Biochemist: The target is UPF0231 protein HI_1724 from Haemophilus influenzae.

Its sequence is: MDFQFTHYQGNVSVKCSMEHIALANWFNTEVRSNSDKILTALSTAKSLIENQEKVLIGTEYTLFLNADEVMVRANNLAIESDEILEQDFHYYDEESLAFCGTQDFIHFLQSYVDFIA

The starting minibinder is: SPKLTPEQIKALEEGIEIAKGIRTAIAKAVRENPEIAEEGFQARKALALTELKYEKMIRRAQQ

Predicted starting complex, target first:
Amino acid sequence: MDFQFTHYQGNVSVKCSMEHIALANWFNTEVRSNSDKILTALSTAKSLIENQEKVLIGTEYTLFLNADEVMVRANNLAIESDEILEQDFHYYDEESLAFCGTQDFIHFLQSYVDFIA
Amino acid sequence: SPKLTPEQIKALEEGIEIAKGIRTAIAKAVRENPEIAEEGFQARKALALTELKYEKMIRRAQQ
């Protein structure tokens, strides 16, 4: 997973590759001014055991974590009409759904902690 | 909103858990076989959207 942290307008932002845009959006919207969300996500991901799932609900994005994978899902997918999901346009919005391995997610968050140190 | 029996709700909950298991197995397969990354991503997206549809059905039945 490729990512780059930068300082922007008194905050830290991240750019990710196209398949991880939803993760970048979670970071840039949920975390940008609240490092407690990073520490919570990091401790949660590190505490997972086999066959366990934990869910971190944000204002715009929700994380679904297990020992193998983290899924980032935009909350608006959960409240949108089923007609949007059933249309023949099978393009999933890259800004709304992303996956990464749980160890990659831990590395991502630890890299942020190192960046602000 | 449609009424579902307790047995139907349980079947949807089990379907969600099965779909999560398959999605996790595909994630493992993609890590070991990067050449299937696009197909693996599309399969995981489809499973995640199915999980979401079942979640919505359960939520509507409980209102």

All the structures and binding outcomes here are computed predictions, with nothing measured in an assay.

The first step is E55K, in helix 2 of the binder, where the glutamate forms a salt bridge with target R73. Does it compromise predicted binding relative to the starting design?

Structural biologist: Yes, severely. The binder no longer has a reliable modelled position on the target. The likely reason is that lysine puts a positive charge beside R73, turning attraction into repulsion. The starting design remains our baseline.

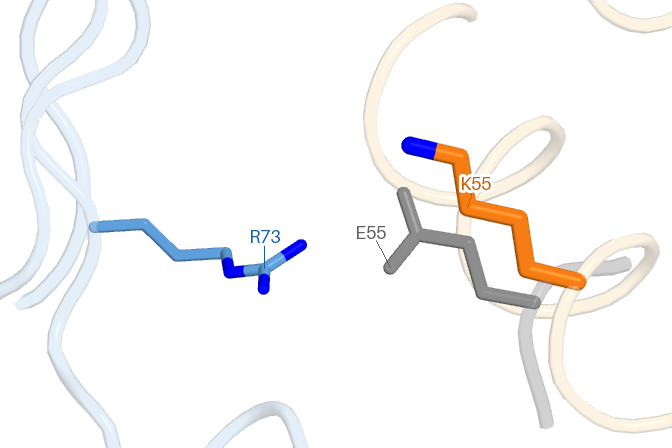
E55K beside target R73, with the old side chain in gray, the new one in orange and the target in blue. Only one of the repeated predictions is pictured each time, with dashes for its possible hydrogen bonds; the discussion ignores those that don't recur across predictions.

Biochemist: Binder A27, in helix 1, rests against target E69. Should A27R be avoided?

Structural biologist: Yes, predicted binding drops sharply, and no convincing bound arrangement emerges. Arginine might look like a good partner for glutamate, but alanine's methyl group already reaches the target. There is probably too little room for a long side chain, whatever its charge.

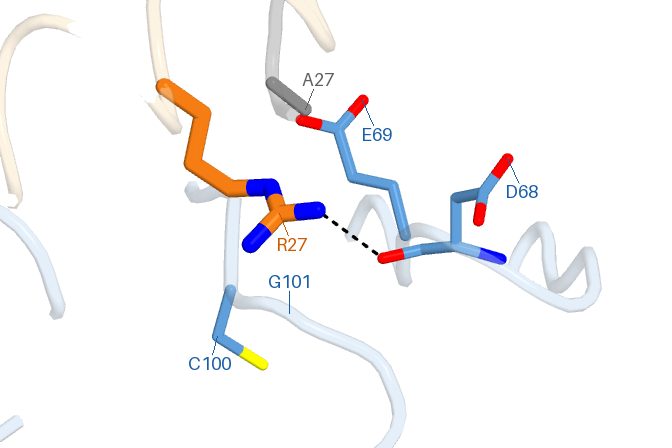
A27R with target D68, E69, C100 and G101.

Biochemist: Near the end of helix 2, binder R60 makes a salt bridge with target D82. Is R60Q an upgrade over the baseline?

Structural biologist: No, it's predicted to be a sideways move, so arginine stays. Glutamine makes no lasting contact with the target, yet little seems lost. Salt bridges exposed to water often contribute little, which may be the case here.

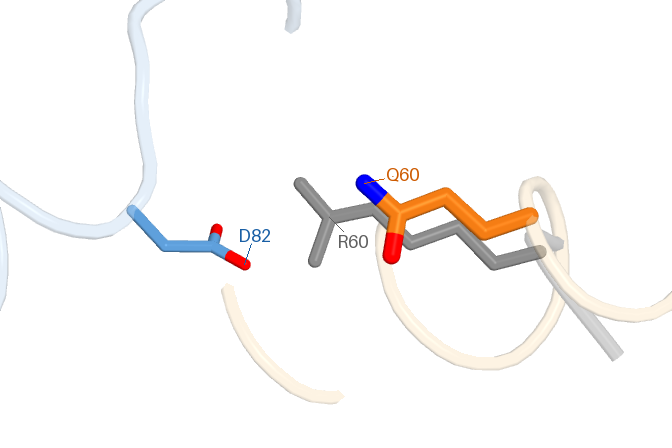
R60Q and target D82.

Biochemist: Binder R44, in helix 2, pairs its charge with target E69 and lies against target F99. Does R44Y compromise binding?

Structural biologist: Yes, the prediction is far worse, and the binder can't be placed with confidence. Tyrosine could in principle pack with F99, but its rigid, bulky ring may not fit where a flexible chain can bend to offer a polar tip to E69.

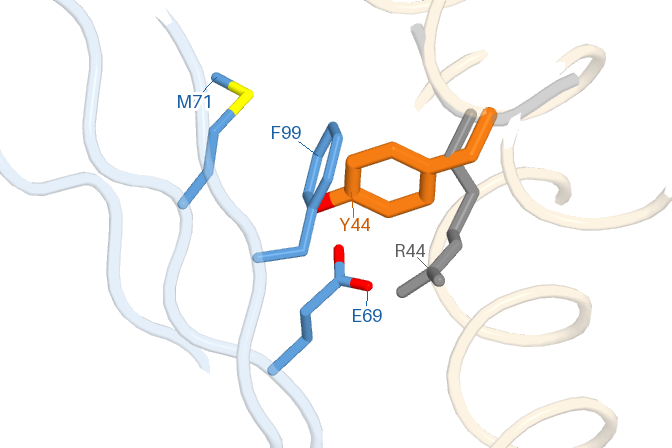
R44Y laid onto the earlier design's pose, with target E69, M71 and F99.

Biochemist: Its neighbor K45 hydrogen-bonds to the backbone of target Y92 and packs against Y92 and L97. Should K45P be avoided?

Structural biologist: Yes, expected binding drops. Proline touches target F99 instead, while binder F41 loses its contact with F99 and binder K20 stops packing against target E53. Proline has neither lysine's reach nor its hydrogen-bond donor, and it may also distort the helix.

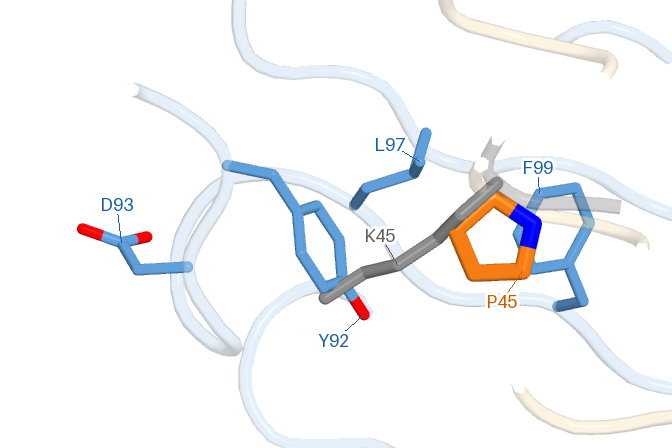
K45P among target Y92, D93, L97 and F99.

Biochemist: In helix 1, binder R31 forms a salt bridge with target D68 and a hydrogen bond to its backbone. Is R31E an upgrade?

Structural biologist: No, predicted binding is about level, and the mutation isn't kept. Glutamate finds no steady partner. Since even a charge reversal is tolerated, I infer that this position contributes little and that its side chain can turn toward solvent.

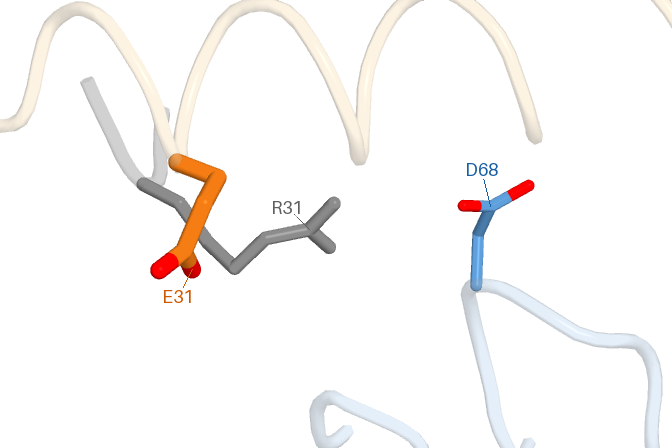
R31E and target D68.

Biochemist: Binder L52, in helix 2, sits against target L77 and A78. Does L52N compromise binding relative to the baseline?

Structural biologist: Yes, the predicted loss is large, with no dependable docking. Asparagine is not much smaller than leucine, but it is polar. Burying its amide against these nonpolar side chains would probably cost hydrogen bonds to water while giving up hydrophobic packing.

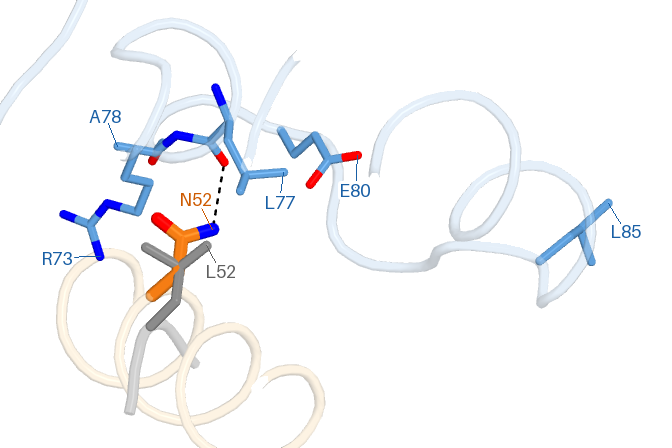
L52N with target R73, L77, A78, E80 and L85.

Biochemist: Back to binder R60 and its salt bridge with target D82. Should R60N be avoided?

Structural biologist: Not necessarily; it's predicted to be neutral, and the baseline stands. Like glutamine, asparagine holds no persistent contact with the target. That strengthens the inference that this salt bridge is dispensable.

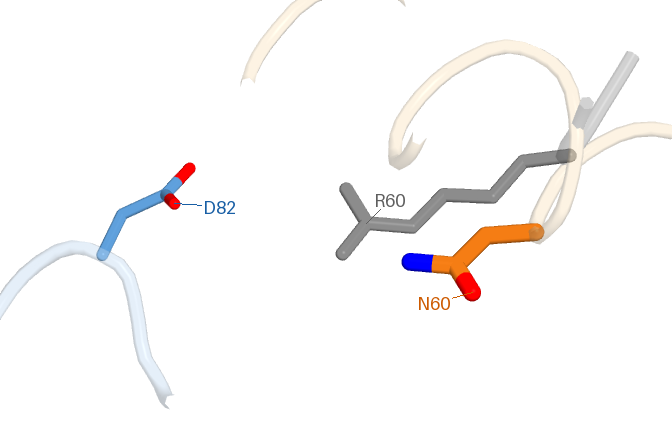
R60N and target D82.

Biochemist: Binder A48, within helix 2, only grazes target M71, L97 and F99. Is A48P an upgrade?

Structural biologist: No, it's a major predicted downgrade, and the binder's placement becomes uncertain. With such light contacts to lose, I suspect the backbone. Proline lacks the amide hydrogen a helix needs, and a kink here could displace the interface residues on either side.

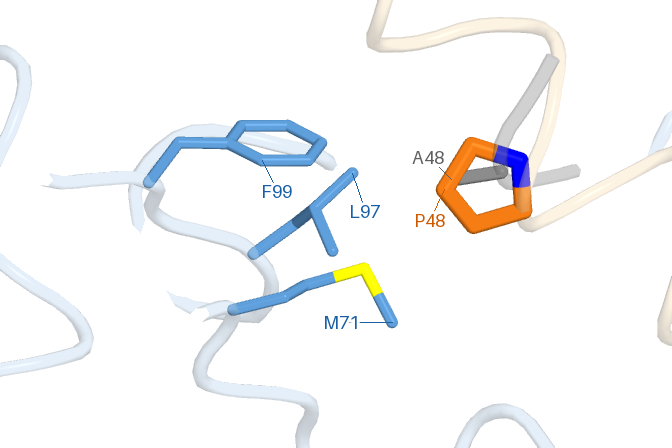
A48P facing target M71, L97 and F99.

Biochemist: Binder F41, also in helix 2, leans on target F99. Does F41Y compromise binding?

Structural biologist: No, it's a predicted improvement and becomes the baseline. Tyrosine keeps the contact with F99. Nearby, binder K45 trades its packing on target Y92 for contacts with F89 and D93, including a salt bridge to D93. That rearrangement may help, though the added hydroxyl has no clear partner to explain the gain.

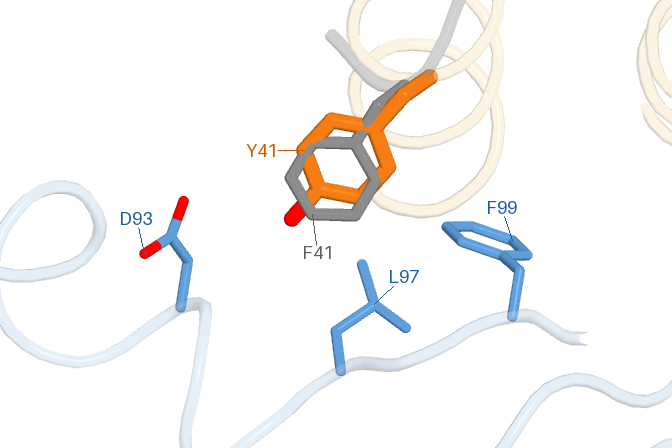
F41Y with target D93, L97 and F99.

Biochemist: With Y41 in place, binder R44 still has its salt bridge to target E69 and its packing against F99. Should R44Q be avoided?

Structural biologist: No, it boosts predicted binding and is carried forward. Glutamine hydrogen-bonds to E69 and still meets F99. Binder R23 gains packing against target E69, binder A27 against target D68, and binder Y41 against target E19, although binder K20, K28 and R31 lose some contact. So the position doesn't need a positive charge. Given the tyrosine result, a slim, flexible polar chain seems to suit it, and a shorter one may let its neighbors settle closer.

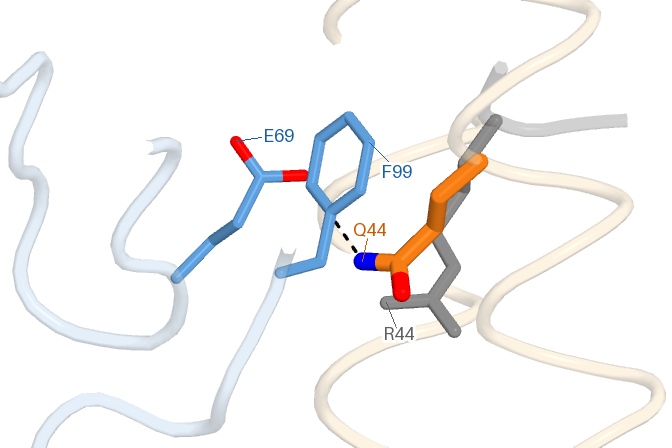
R44Q beside target E69 and F99.

Biochemist: In this baseline, binder K45 lies across target L97 and F99. Is K45M an upgrade?

Structural biologist: No, it's a computed downgrade. Methionine keeps L97 but loses F99, while binder L52 picks up target L85. A nonpolar chain looks reasonable for these partners, yet both methionine and proline fall short of lysine. Its charge may matter near the target's acidic D93 and E94, even without a steady salt bridge.

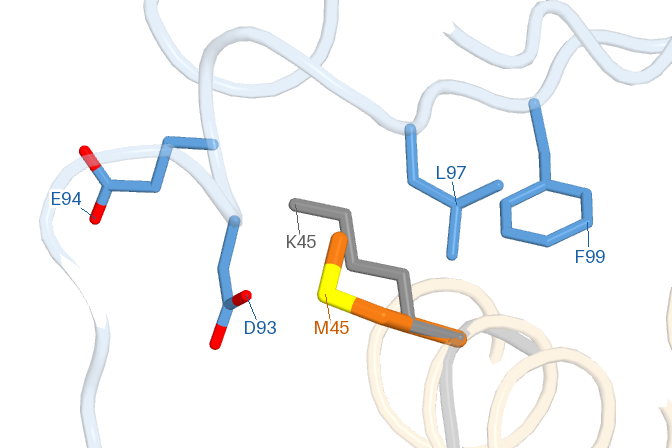
K45M with target D93, E94, L97 and F99.

Biochemist: Binder K20, in helix 1, now only brushes target E53. Does K20Q compromise binding?

Structural biologist: Yes, by a wide margin in the prediction. Glutamine has no stable target contact. On the other helix, binder K53 gains a salt bridge with target E86, and binder R59 loses its hydrogen bond to the backbone of target A78. The local contacts don't explain so large a loss, though longer-range attraction to this acidic surface could be involved.

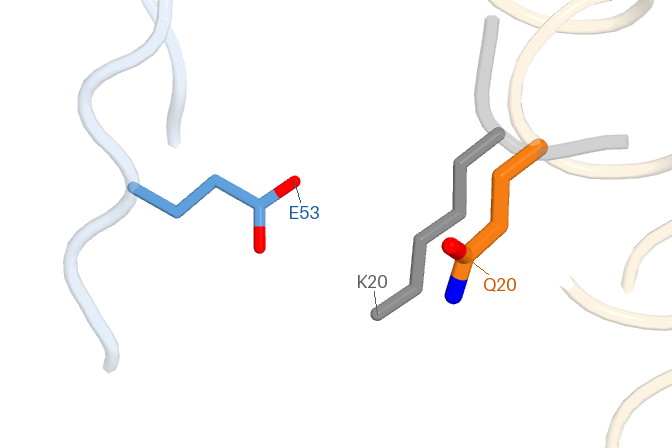
K20Q and target E53.

Biochemist: Binder G15, in helix 1, has no regular contact with the target. Should G15A be avoided?

Structural biologist: No, it improves modelled binding and joins the baseline. Alanine doesn't engage the target either, and binder L49 loses a contact with target F89, so the interface offers no explanation. Alanine favors a helix more than glycine does, and it may steady the binder's own fold.

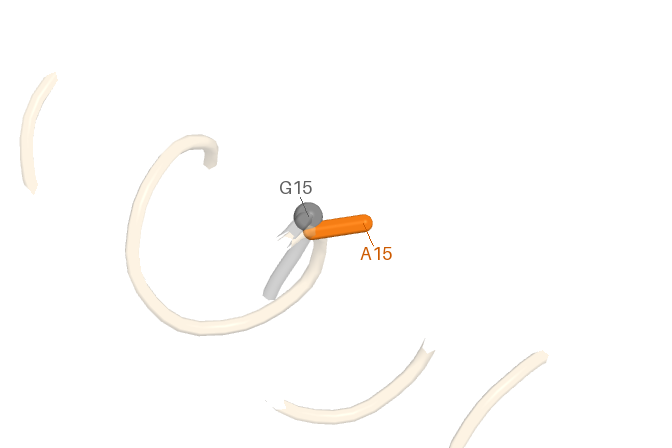
G15A, with no target residue close enough to be drawn.

Biochemist: Binder K56, in helix 2, hydrogen-bonds to the backbone of target L77 and E80 and rests on A78. Is K56N an upgrade?

Structural biologist: No, predicted binding is much weaker. Asparagine only skims target A78, S81 and D82. It is probably too short to reach the backbone carbonyls of that loop, which suit the charged amino group at the end of lysine's long chain.

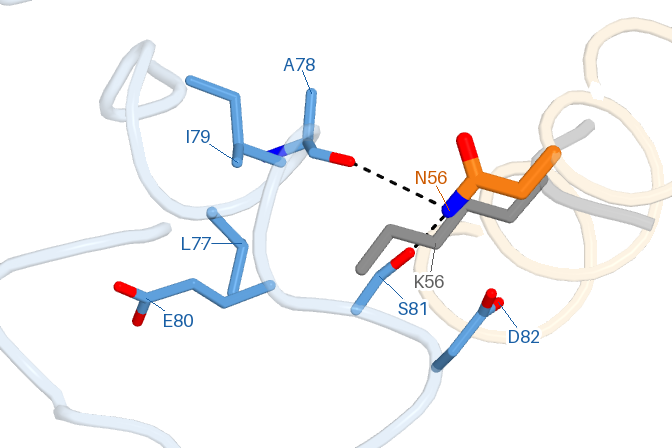
K56N with target L77, A78, I79, E80, S81 and D82.

Biochemist: Binder R31 now makes just a glancing contact with target Q103. Does R31T compromise binding?

Structural biologist: No, it roughly matches the baseline in the prediction, and arginine is retained. Threonine makes only faint contact with target G101. As with glutamate, the result suggests that little depends on this side chain.

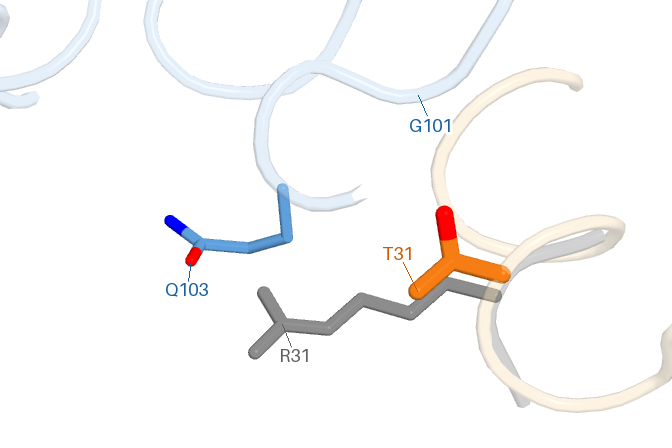
R31T near target G101 and Q103.

Biochemist: Which design comes out best overall?

Structural biologist: The one carrying G15A+F41Y+R44Q. It is predicted to bind far better than the start, with a confidently modelled interface.

Its sequence is: SPKLTPEQIKALEEAIEIAKGIRTAIAKAVRENPEIAEEGYQAQKALALTELKYEKMIRRAQQ

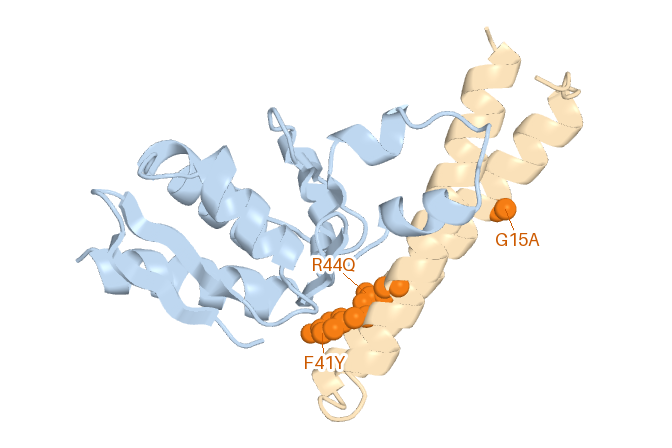
The whole final complex, with the target in pale blue, the binder in pale orange and the side chains of G15A+F41Y+R44Q as orange spheres.

Biochemist: So what does this target want from a binder?

Structural biologist: The predictions favor well-formed helices that cover its nonpolar patches and bring polar or positive groups to the surrounding acids. Around target F99, they favor tyrosine at binder position 41, glutamine at 44 to reach target E69, and alanine at 48, with lysine at 45 lying on target L97. The target loop around L77 and A78 is best served by a hydrophobic residue at 52 and a long hydrogen-bond donor at 56, with binder R59 also reaching its backbone.

On helix 1, binder R23 meets target E69 and F99, binder T24 hydrogen-bonds to target N66, and binder K28 pairs with target E50 and D68, though no mutation tests these. The predictions favor a small residue at 27 and alanine over glycine at 15. They also favor keeping binder K20 and E55, even though neither has a firm contact in the final model. Positions 31 and 60 tolerate the polar replacements tried.

They argue against proline in helix 2, a long side chain at 27, an aromatic ring at 44, a polar residue at 52, a positive charge at 55, a shorter chain at 56, and giving up the lysine at 20 or 45.